Scientist: The target is sorbitol dehydrogenase from Chloroflexota: MDILVNNAGVIVVSPIEDVTPEDWDLIFDVNAKGLFFLSQIACVPMRKQSSGKIINMASGAGRTGDAYAAAYSASKATVMSITRCFAMAMGAYNVNVNGIAPGIVRTPFWDKLDDEFAQIFGNDPGDRWNEIAENVVLGRPGVAEDVVPMAIFLAGSGSDYITGQTYNVEGGIVMS

The starting nanobody, numbered sequentially like the target, is: EVQLVESGGGLVQAGGSLRLSCVASGIPIEYYLMAWYRQPPGNERDWVATILLGTKLYADSVKGRFTVSRDNAKNTLYLQMNSLEPEDTATYYCWDLRYDIWGQGTLVTVSS

Colleague: Every structure and every effect on binding here is a computational prediction, not a measurement.

Scientist: What does Y31V+L33I+T50Y do? In CDR1, Tyr31 rests against target Leu26 and Leu33 against target Gly34 and Leu38, while Thr50 in CDR2 meets target Leu38 and Ile41.

Colleague: That variant is far less likely to bind, by the model, and no reliable complex emerges. A tyrosine may be too bulky for threonine's place against the target helix, though any of the substitutions could be responsible.

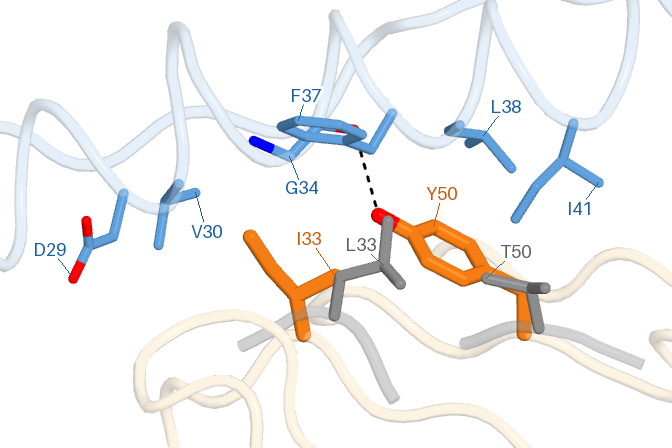
L33I and T50Y near target Gly34, Leu38 and Ile41, with old side chains gray, new ones orange and target residues blue. Each close-up shows one of several predicted models, with close polar atoms joined by dashes; the discussion ignores those that don't recur across predictions.

Scientist: And T55L+K56I+D100N? In CDR2, Thr55 only grazes target Ala8 and Leu38. Neither its neighbor Lys56 nor Asp100 in CDR3 has a lasting contact.

Colleague: It is predicted to bind much more tightly and becomes the baseline. Leu55 settles against target Leu38, and binder Arg98 gains a salt bridge to target Asp29. Ile56 and Asn100 stay off the target. Leucine plausibly covers this greasy patch better than polar threonine, but its share of the gain isn't isolated.

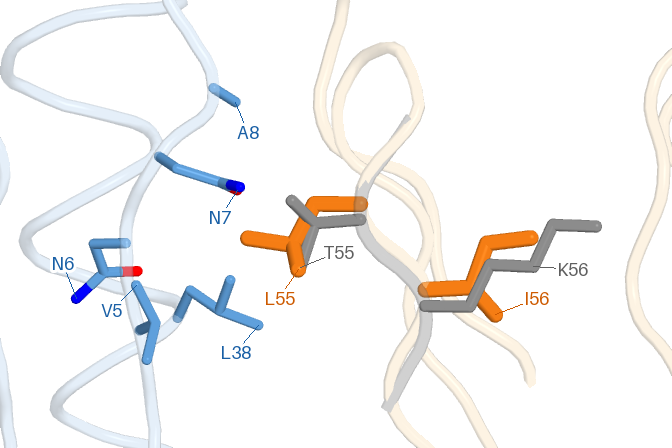
T55L and K56I near target Ala8 and Leu38.

Scientist: What about L55F+L57R+L97M? Binder Leu55 and Leu57 share target Leu38, with Leu57 also reaching target Met1 and Leu4. Leu97 in CDR3 lies against target Lys33 and Phe37.

Colleague: The combination is predicted to be severely damaging, with no dependable binding arrangement. Arginine would put a charge among hydrophobic side chains, which is one possible cause.

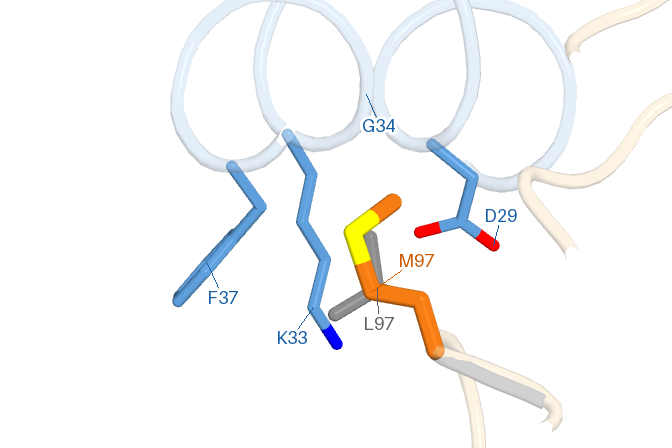
L97M laid onto the baseline's pose, near target Lys33 and Phe37.

Scientist: How does Y32N+L97P+R98F fare? Tyr32 in CDR1 touches target Leu26 and Asp29, Leu97 covers target Lys33 and Phe37, and Arg98 pairs with target Asp29.

Colleague: It is computed to be highly unfavorable. Asn32 and Pro97 lose hold of the target, and Phe98 lies along target Asp29, Lys33 and Gly34 but cannot form a salt bridge. Binder Leu33 picks up target Phe37 and Trp95 picks up target Ile41, while binder Leu52 leaves target Val30. The new packing apparently cannot repay the losses.

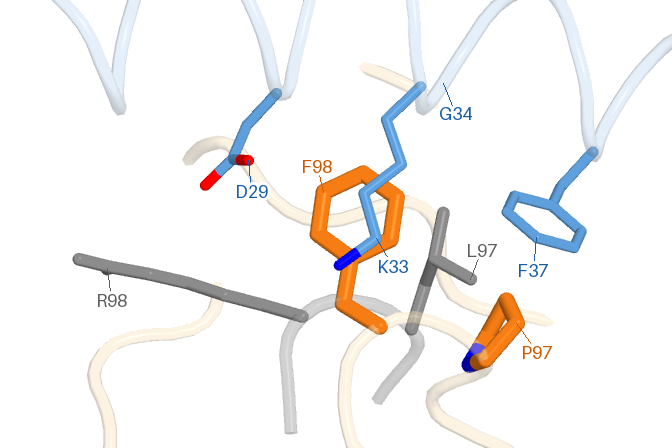
R98F and L97P near target Asp29, Lys33, Gly34 and Phe37.

Scientist: And Y32F+L97Y+R98Q, replacing the same binder residues along target Leu26, Asp29, Lys33 and Phe37?

Colleague: This one is predicted to bind far more weakly, and the model cannot place it convincingly. Glutamine lacks the charge to pair with target Asp29, and a tyrosine at binder position 97 may crowd the helix.

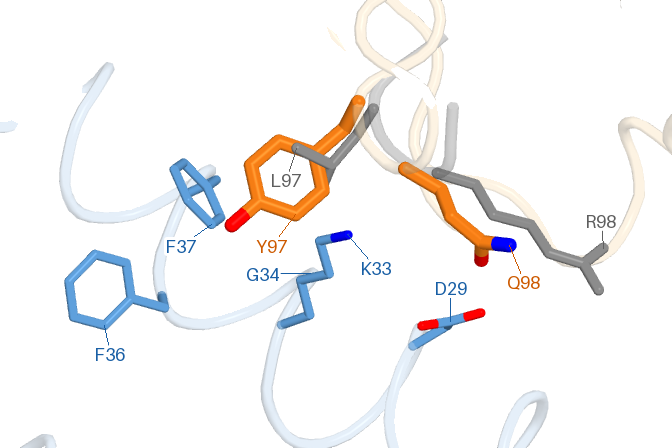
L97Y and R98Q laid onto the baseline's pose, near target Asp29, Lys33 and Phe37.

Scientist: What happens with L57I alone, where the leucine contacts target Met1, Leu4 and Leu38?

Colleague: It is predicted to be advantageous, so Ile57 joins the baseline. It keeps target Met1 and Leu38, though not Leu4 in this structure. The contacts don't explain the gain; perhaps branching nearer the backbone suits the local shape.

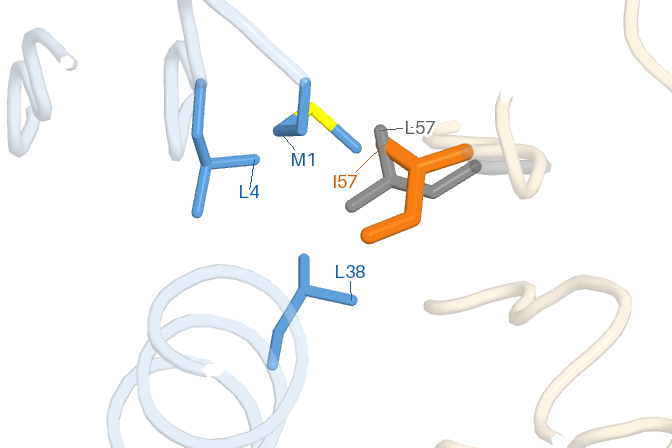
L57I beside target Met1, Leu4 and Leu38.

Scientist: And R98K? In this baseline, the arginine only brushes target Asp29 and Lys33.

Colleague: It is predicted to be tolerated, with essentially no change, and is not carried forward. Lys98 forms a salt bridge to target Asp29, binder Tyr31 reaches target Val10, and binder Leu53 reaches target Val30. Despite those additions, either positive side chain seems to serve.

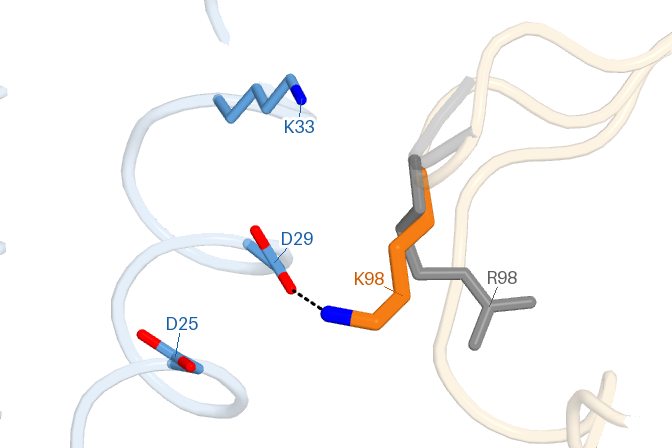
R98K near target Asp25, Asp29 and Lys33.

Scientist: Consider Y31L+Y32A+T50G+L52F. The binder's tyrosines share target Leu26, and Tyr32 also meets target Asp29. Thr50 touches target Leu38, and Leu52 in CDR2 sits against target Ala8, Val30 and Gly34.

Colleague: By the model, it is much less likely to bind, and its placement is uncertain. Shrinking the other side chains probably removes packing, while phenylalanine may not fit where leucine approaches the helix at target Gly34.

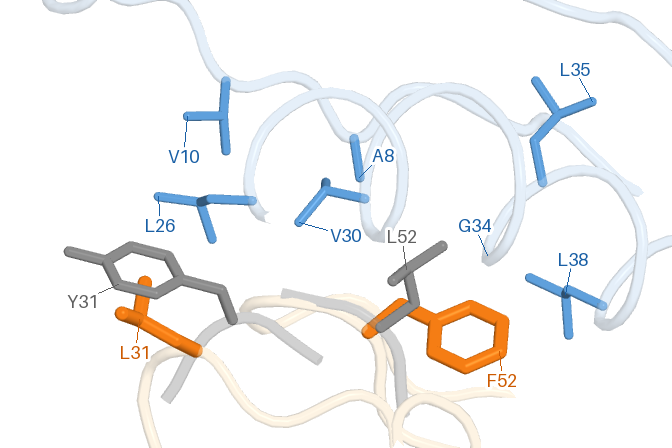
L52F and Y31L near target Ala8, Leu26, Val30 and Gly34.

Scientist: What of Y31R+L33V+L52M+I57L? Tyr31 contacts target Leu26, Leu33 target Gly34 and Leu38, Leu52 target Ala8, Val30 and Gly34, and Ile57 target Met1 and Leu38.

Colleague: That is computed to be strongly unfavorable, without a credible complex. Leu57 was present in earlier baselines, so the other substitutions are likelier causes. They add charge beside a target leucine and reshape the central hydrophobic contact.

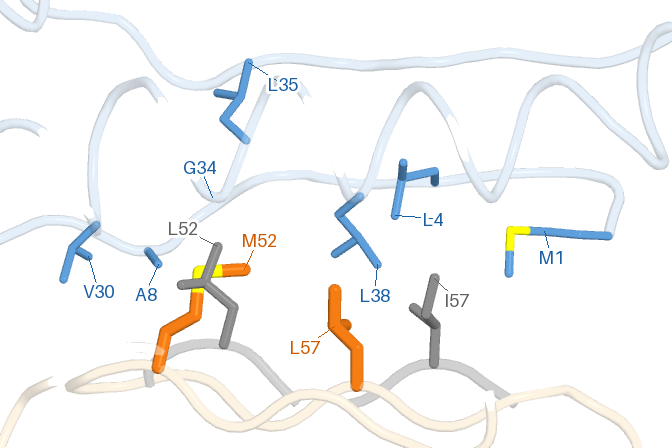
L52M and I57L near target Met1, Ala8, Gly34 and Leu38.

Scientist: And L33D by itself, replacing the leucine against target Gly34 and Leu38?

Colleague: It is predicted to be very damaging, and no trustworthy pose remains. Glycine has no side chain, so it leaves a shallow hollow in the target helix that leucine can cover. Aspartate would probably have to shed water there with no partner for its charge.

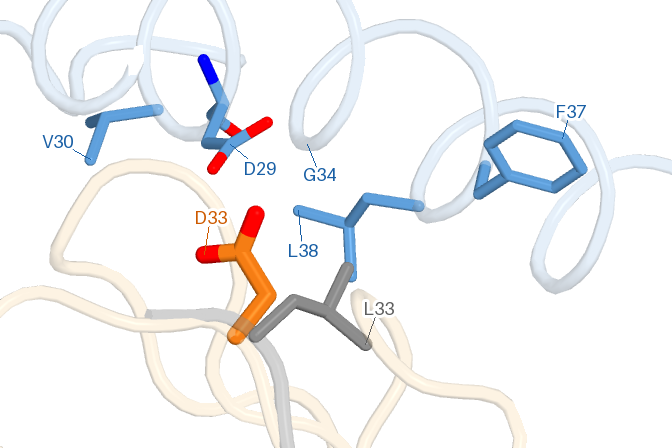
L33D laid onto the baseline's pose, near target Gly34, Phe37 and Leu38.

Scientist: What about E30K, at a CDR1 glutamate with no regular target contact?

Colleague: It is computed to be neutral, so the baseline stands. Lys30 also stays clear of the target, which probably explains why reversing the charge matters so little.

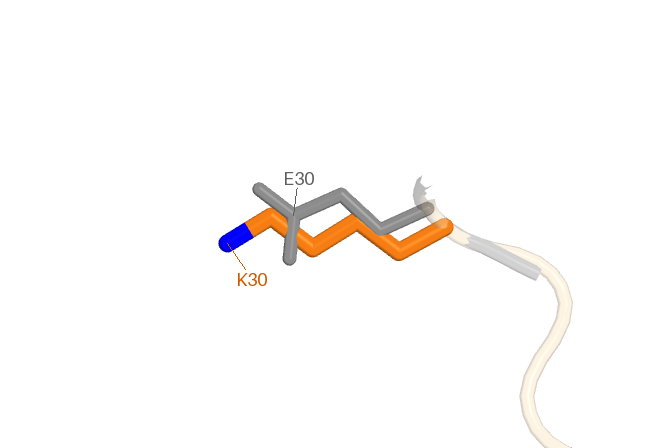
E30K, with no target residue close enough to be drawn.

Scientist: How about L33W+T50W+L52N+L55S? Binder Leu33, Thr50 and Leu55 all touch target Leu38, and Leu52 meets target Ala8, Val30 and Gly34.

Colleague: The variant is predicted to bind much more weakly, with no well-defined docking. The tryptophans may overfill the space around target Leu38, while asparagine and serine give up hydrophobic cover.

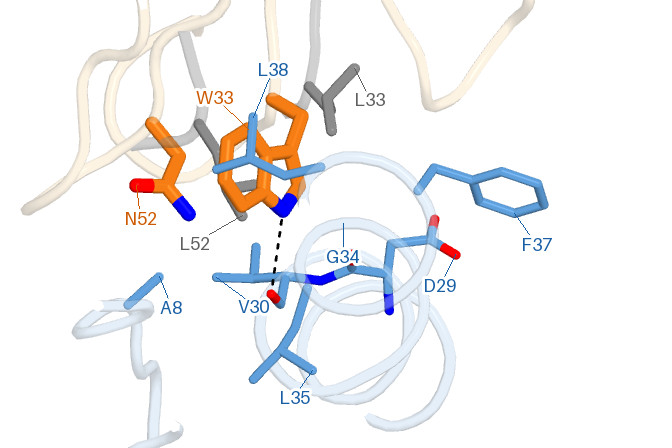
L33W and L52N near target Ala8, Val30, Gly34 and Leu38.

Scientist: And L52R+L97T+R98K? Leu52 lies against target Ala8, Val30 and Gly34, Leu97 against target Lys33 and Phe37, and Arg98 lightly touches target Asp29 and Lys33.

Colleague: It is far less likely to bind, by the model. Arg52 hydrogen-bonds to the backbone of target Val30 and contacts target Gly34, Leu35 and Leu38. Thr97 makes a backbone hydrogen bond to target Lys33 but misses Phe37. Lys98 pairs with target Asp29 and binder Leu53 gains target Val30, while framework Asp60 loses its hydrogen bond to the backbone of target Met1. Since R98K alone is neutral, the likelier cost is trading leucines for polar residues.

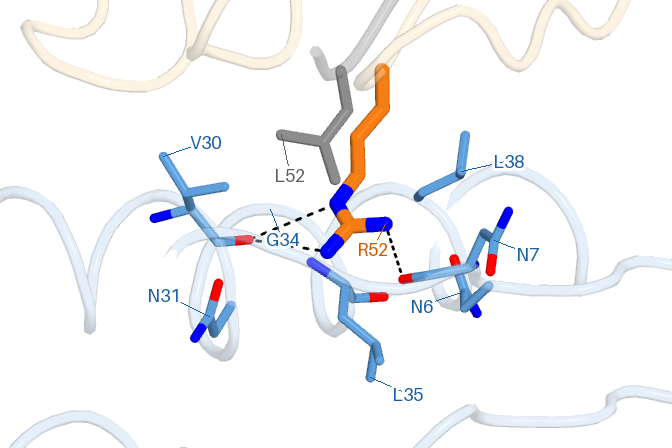
L52R near target Val30, Gly34, Leu35 and Leu38.

Scientist: What does E30K+Y32S+G54D+R98K do? Binder Glu30 and Gly54 make no steady contact, Tyr32 touches target Leu26 and Asp29, and Arg98 skims target Asp29 and Lys33.

Colleague: It is predicted to bind more tightly, and all four substitutions enter the baseline. Lys30, Ser32 and Asp54 stay off the target, so Tyr32's contacts appear dispensable here. Lys98 bridges to target Asp29, binder Tyr31 gains target Val10, and binder Leu53 gains target Val30. Those contacts also arise with R98K alone, so they don't explain the improvement. With E30K likewise neutral alone, it may come from Y32S, G54D or the combination.

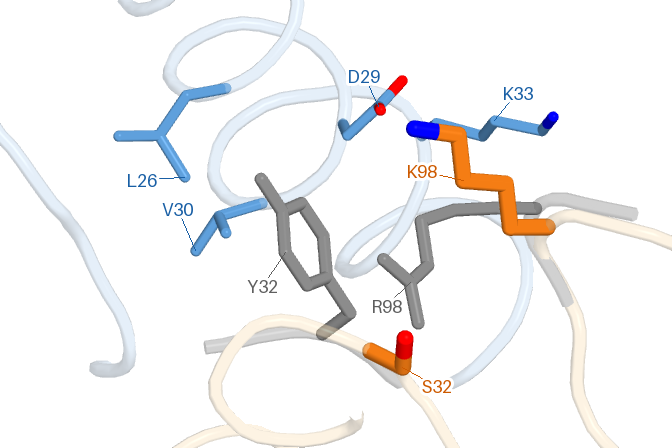
R98K and Y32S near target Leu26, Asp29 and Lys33.

Scientist: And L53H+L55G+Y58V+L97I? In CDR2, Leu53 contacts target Ala8 and Val30, Leu55 contacts target Ala8 and Leu38, and Tyr58 grazes target Met1. Leu97 still meets target Lys33 and Phe37.

Colleague: This is predicted to be heavily damaging, and the model settles on no clear arrangement. Histidine and glycine plausibly strip away the hydrophobic cover around target Ala8, though the other substitutions may contribute.

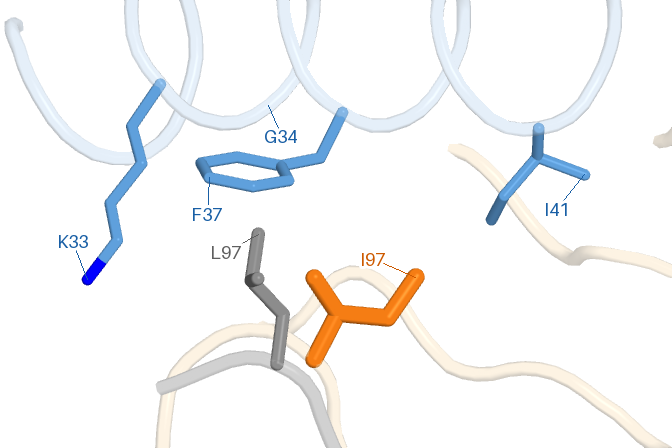
L97I laid onto the baseline's pose, near target Lys33 and Phe37.

Scientist: What about L52Y+L55T+I57M+Y99H? Leu52 touches target Ala8 and Gly34, Leu55 target Ala8 and Leu38, and Ile57 target Met1, Leu4 and Leu38. Tyr99 in CDR3 has no persistent contact.

Colleague: It is computed to be very unfavorable. Tyr52 hydrogen-bonds to the backbone of target Val30 and lies against Val30, Gly34 and Leu38. Thr55 keeps only target Leu38, Met57 trades target Leu4 for Ile41 and Ala42, and His99 stays away. Binder Leu33 and Lys98 gain packing with target Phe37 and Asp29, respectively. However, binder Trp47, Thr50 and Leu53 lose target Met1, Leu38 and Val30, in that order. The longer side chains may displace their neighbors.

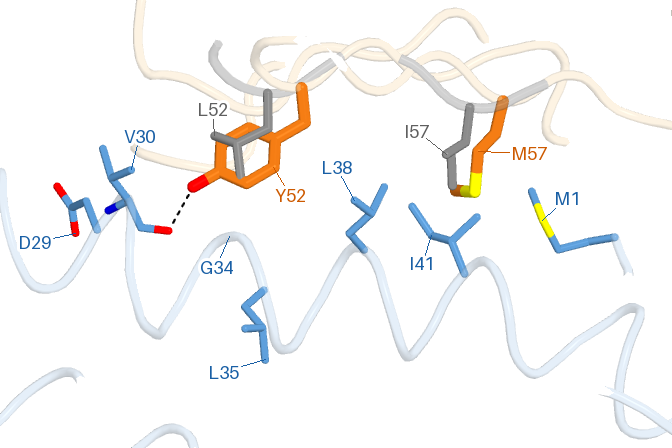
L52Y and I57M near target Met1, Val30, Gly34, Leu38 and Ile41.

Scientist: And Y58K alone, where the tyrosine just brushes target Met1?

Colleague: It is predicted to be tolerated, leaving the baseline unchanged. Lys58 touches target Met1 just as lightly, suggesting a peripheral position that can accommodate a charge.

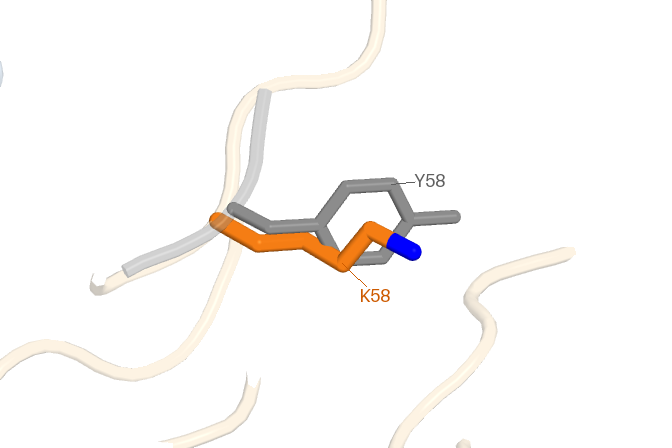
Y58K, with no target residue close enough to be drawn.

Scientist: How does L53W+L55I+I57T+L97R fare? Binder Leu53 contacts target Ala8 and Val30, Leu55 target Ala8 and Leu38, Ile57 target Met1, Leu4 and Leu38, and Leu97 target Lys33 and Phe37.

Colleague: It is predicted to bind far more weakly, with no reliable pose. Tryptophan may crowd the target loop, threonine offers less hydrophobic surface, and arginine would sit beside the like-charged target Lys33. Their effects can't be separated.

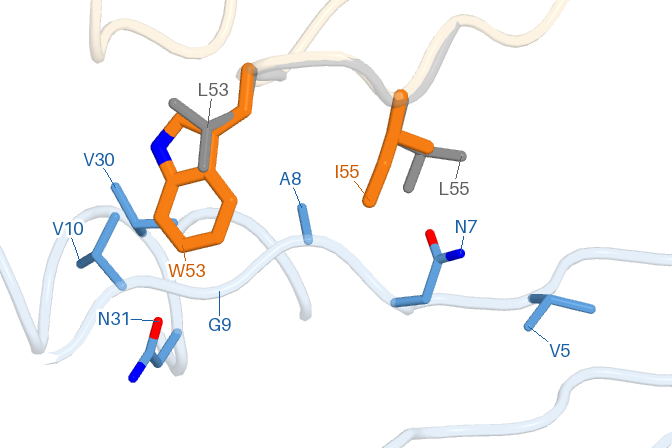
L53W and L55I laid onto the baseline's pose, near target Ala8, Gly9 and Val30.

Scientist: Which design is best overall?

Colleague: The one carrying E30K+Y32S+G54D+T55L+K56I+L57I+R98K+D100N. It has a confidently modelled interface and is predicted to bind much more tightly than the start. Its sequence is: EVQLVESGGGLVQAGGSLRLSCVASGIPIKYSLMAWYRQPPGNERDWVATILLDLIIYADSVKGRFTVSRDNAKNTLYLQMNSLEPEDTATYYCWDLKYNIWGQGTLVTVSS

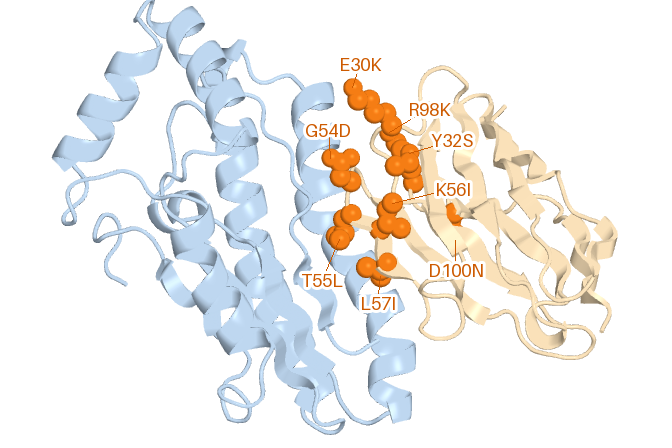
The final complex, with the target pale blue, the binder pale orange and side chains that differ from the start as orange spheres.

Scientist: So what does this target want from a binder?

Colleague: The predictions favor medium-sized aliphatic side chains over the helix bearing target Gly34 and Leu38 and the nearby loop at Ala8. That means leucines at binder positions 33, 52, 53 and 55, with isoleucine at 57 and a compact threonine at 50. Binder Leu97 covers target Lys33 and Phe37, and Tyr31 covers target Val10, Leu26 and Val30. In the framework, Trp47 meets target Met1 and Ile41, and Asp60 hydrogen-bonds to the backbone of target Met1.

Either lysine or arginine suits binder position 98, opposite target Asp29. Positions 30 and 58 accept lysine, and 32 can be small. The predictions argue against charges or bulky rings in the leucine cluster, and against trading its packing for hydrogen bonds. Only the penalty for L33D is isolated, so the other warnings rest on combined substitutions.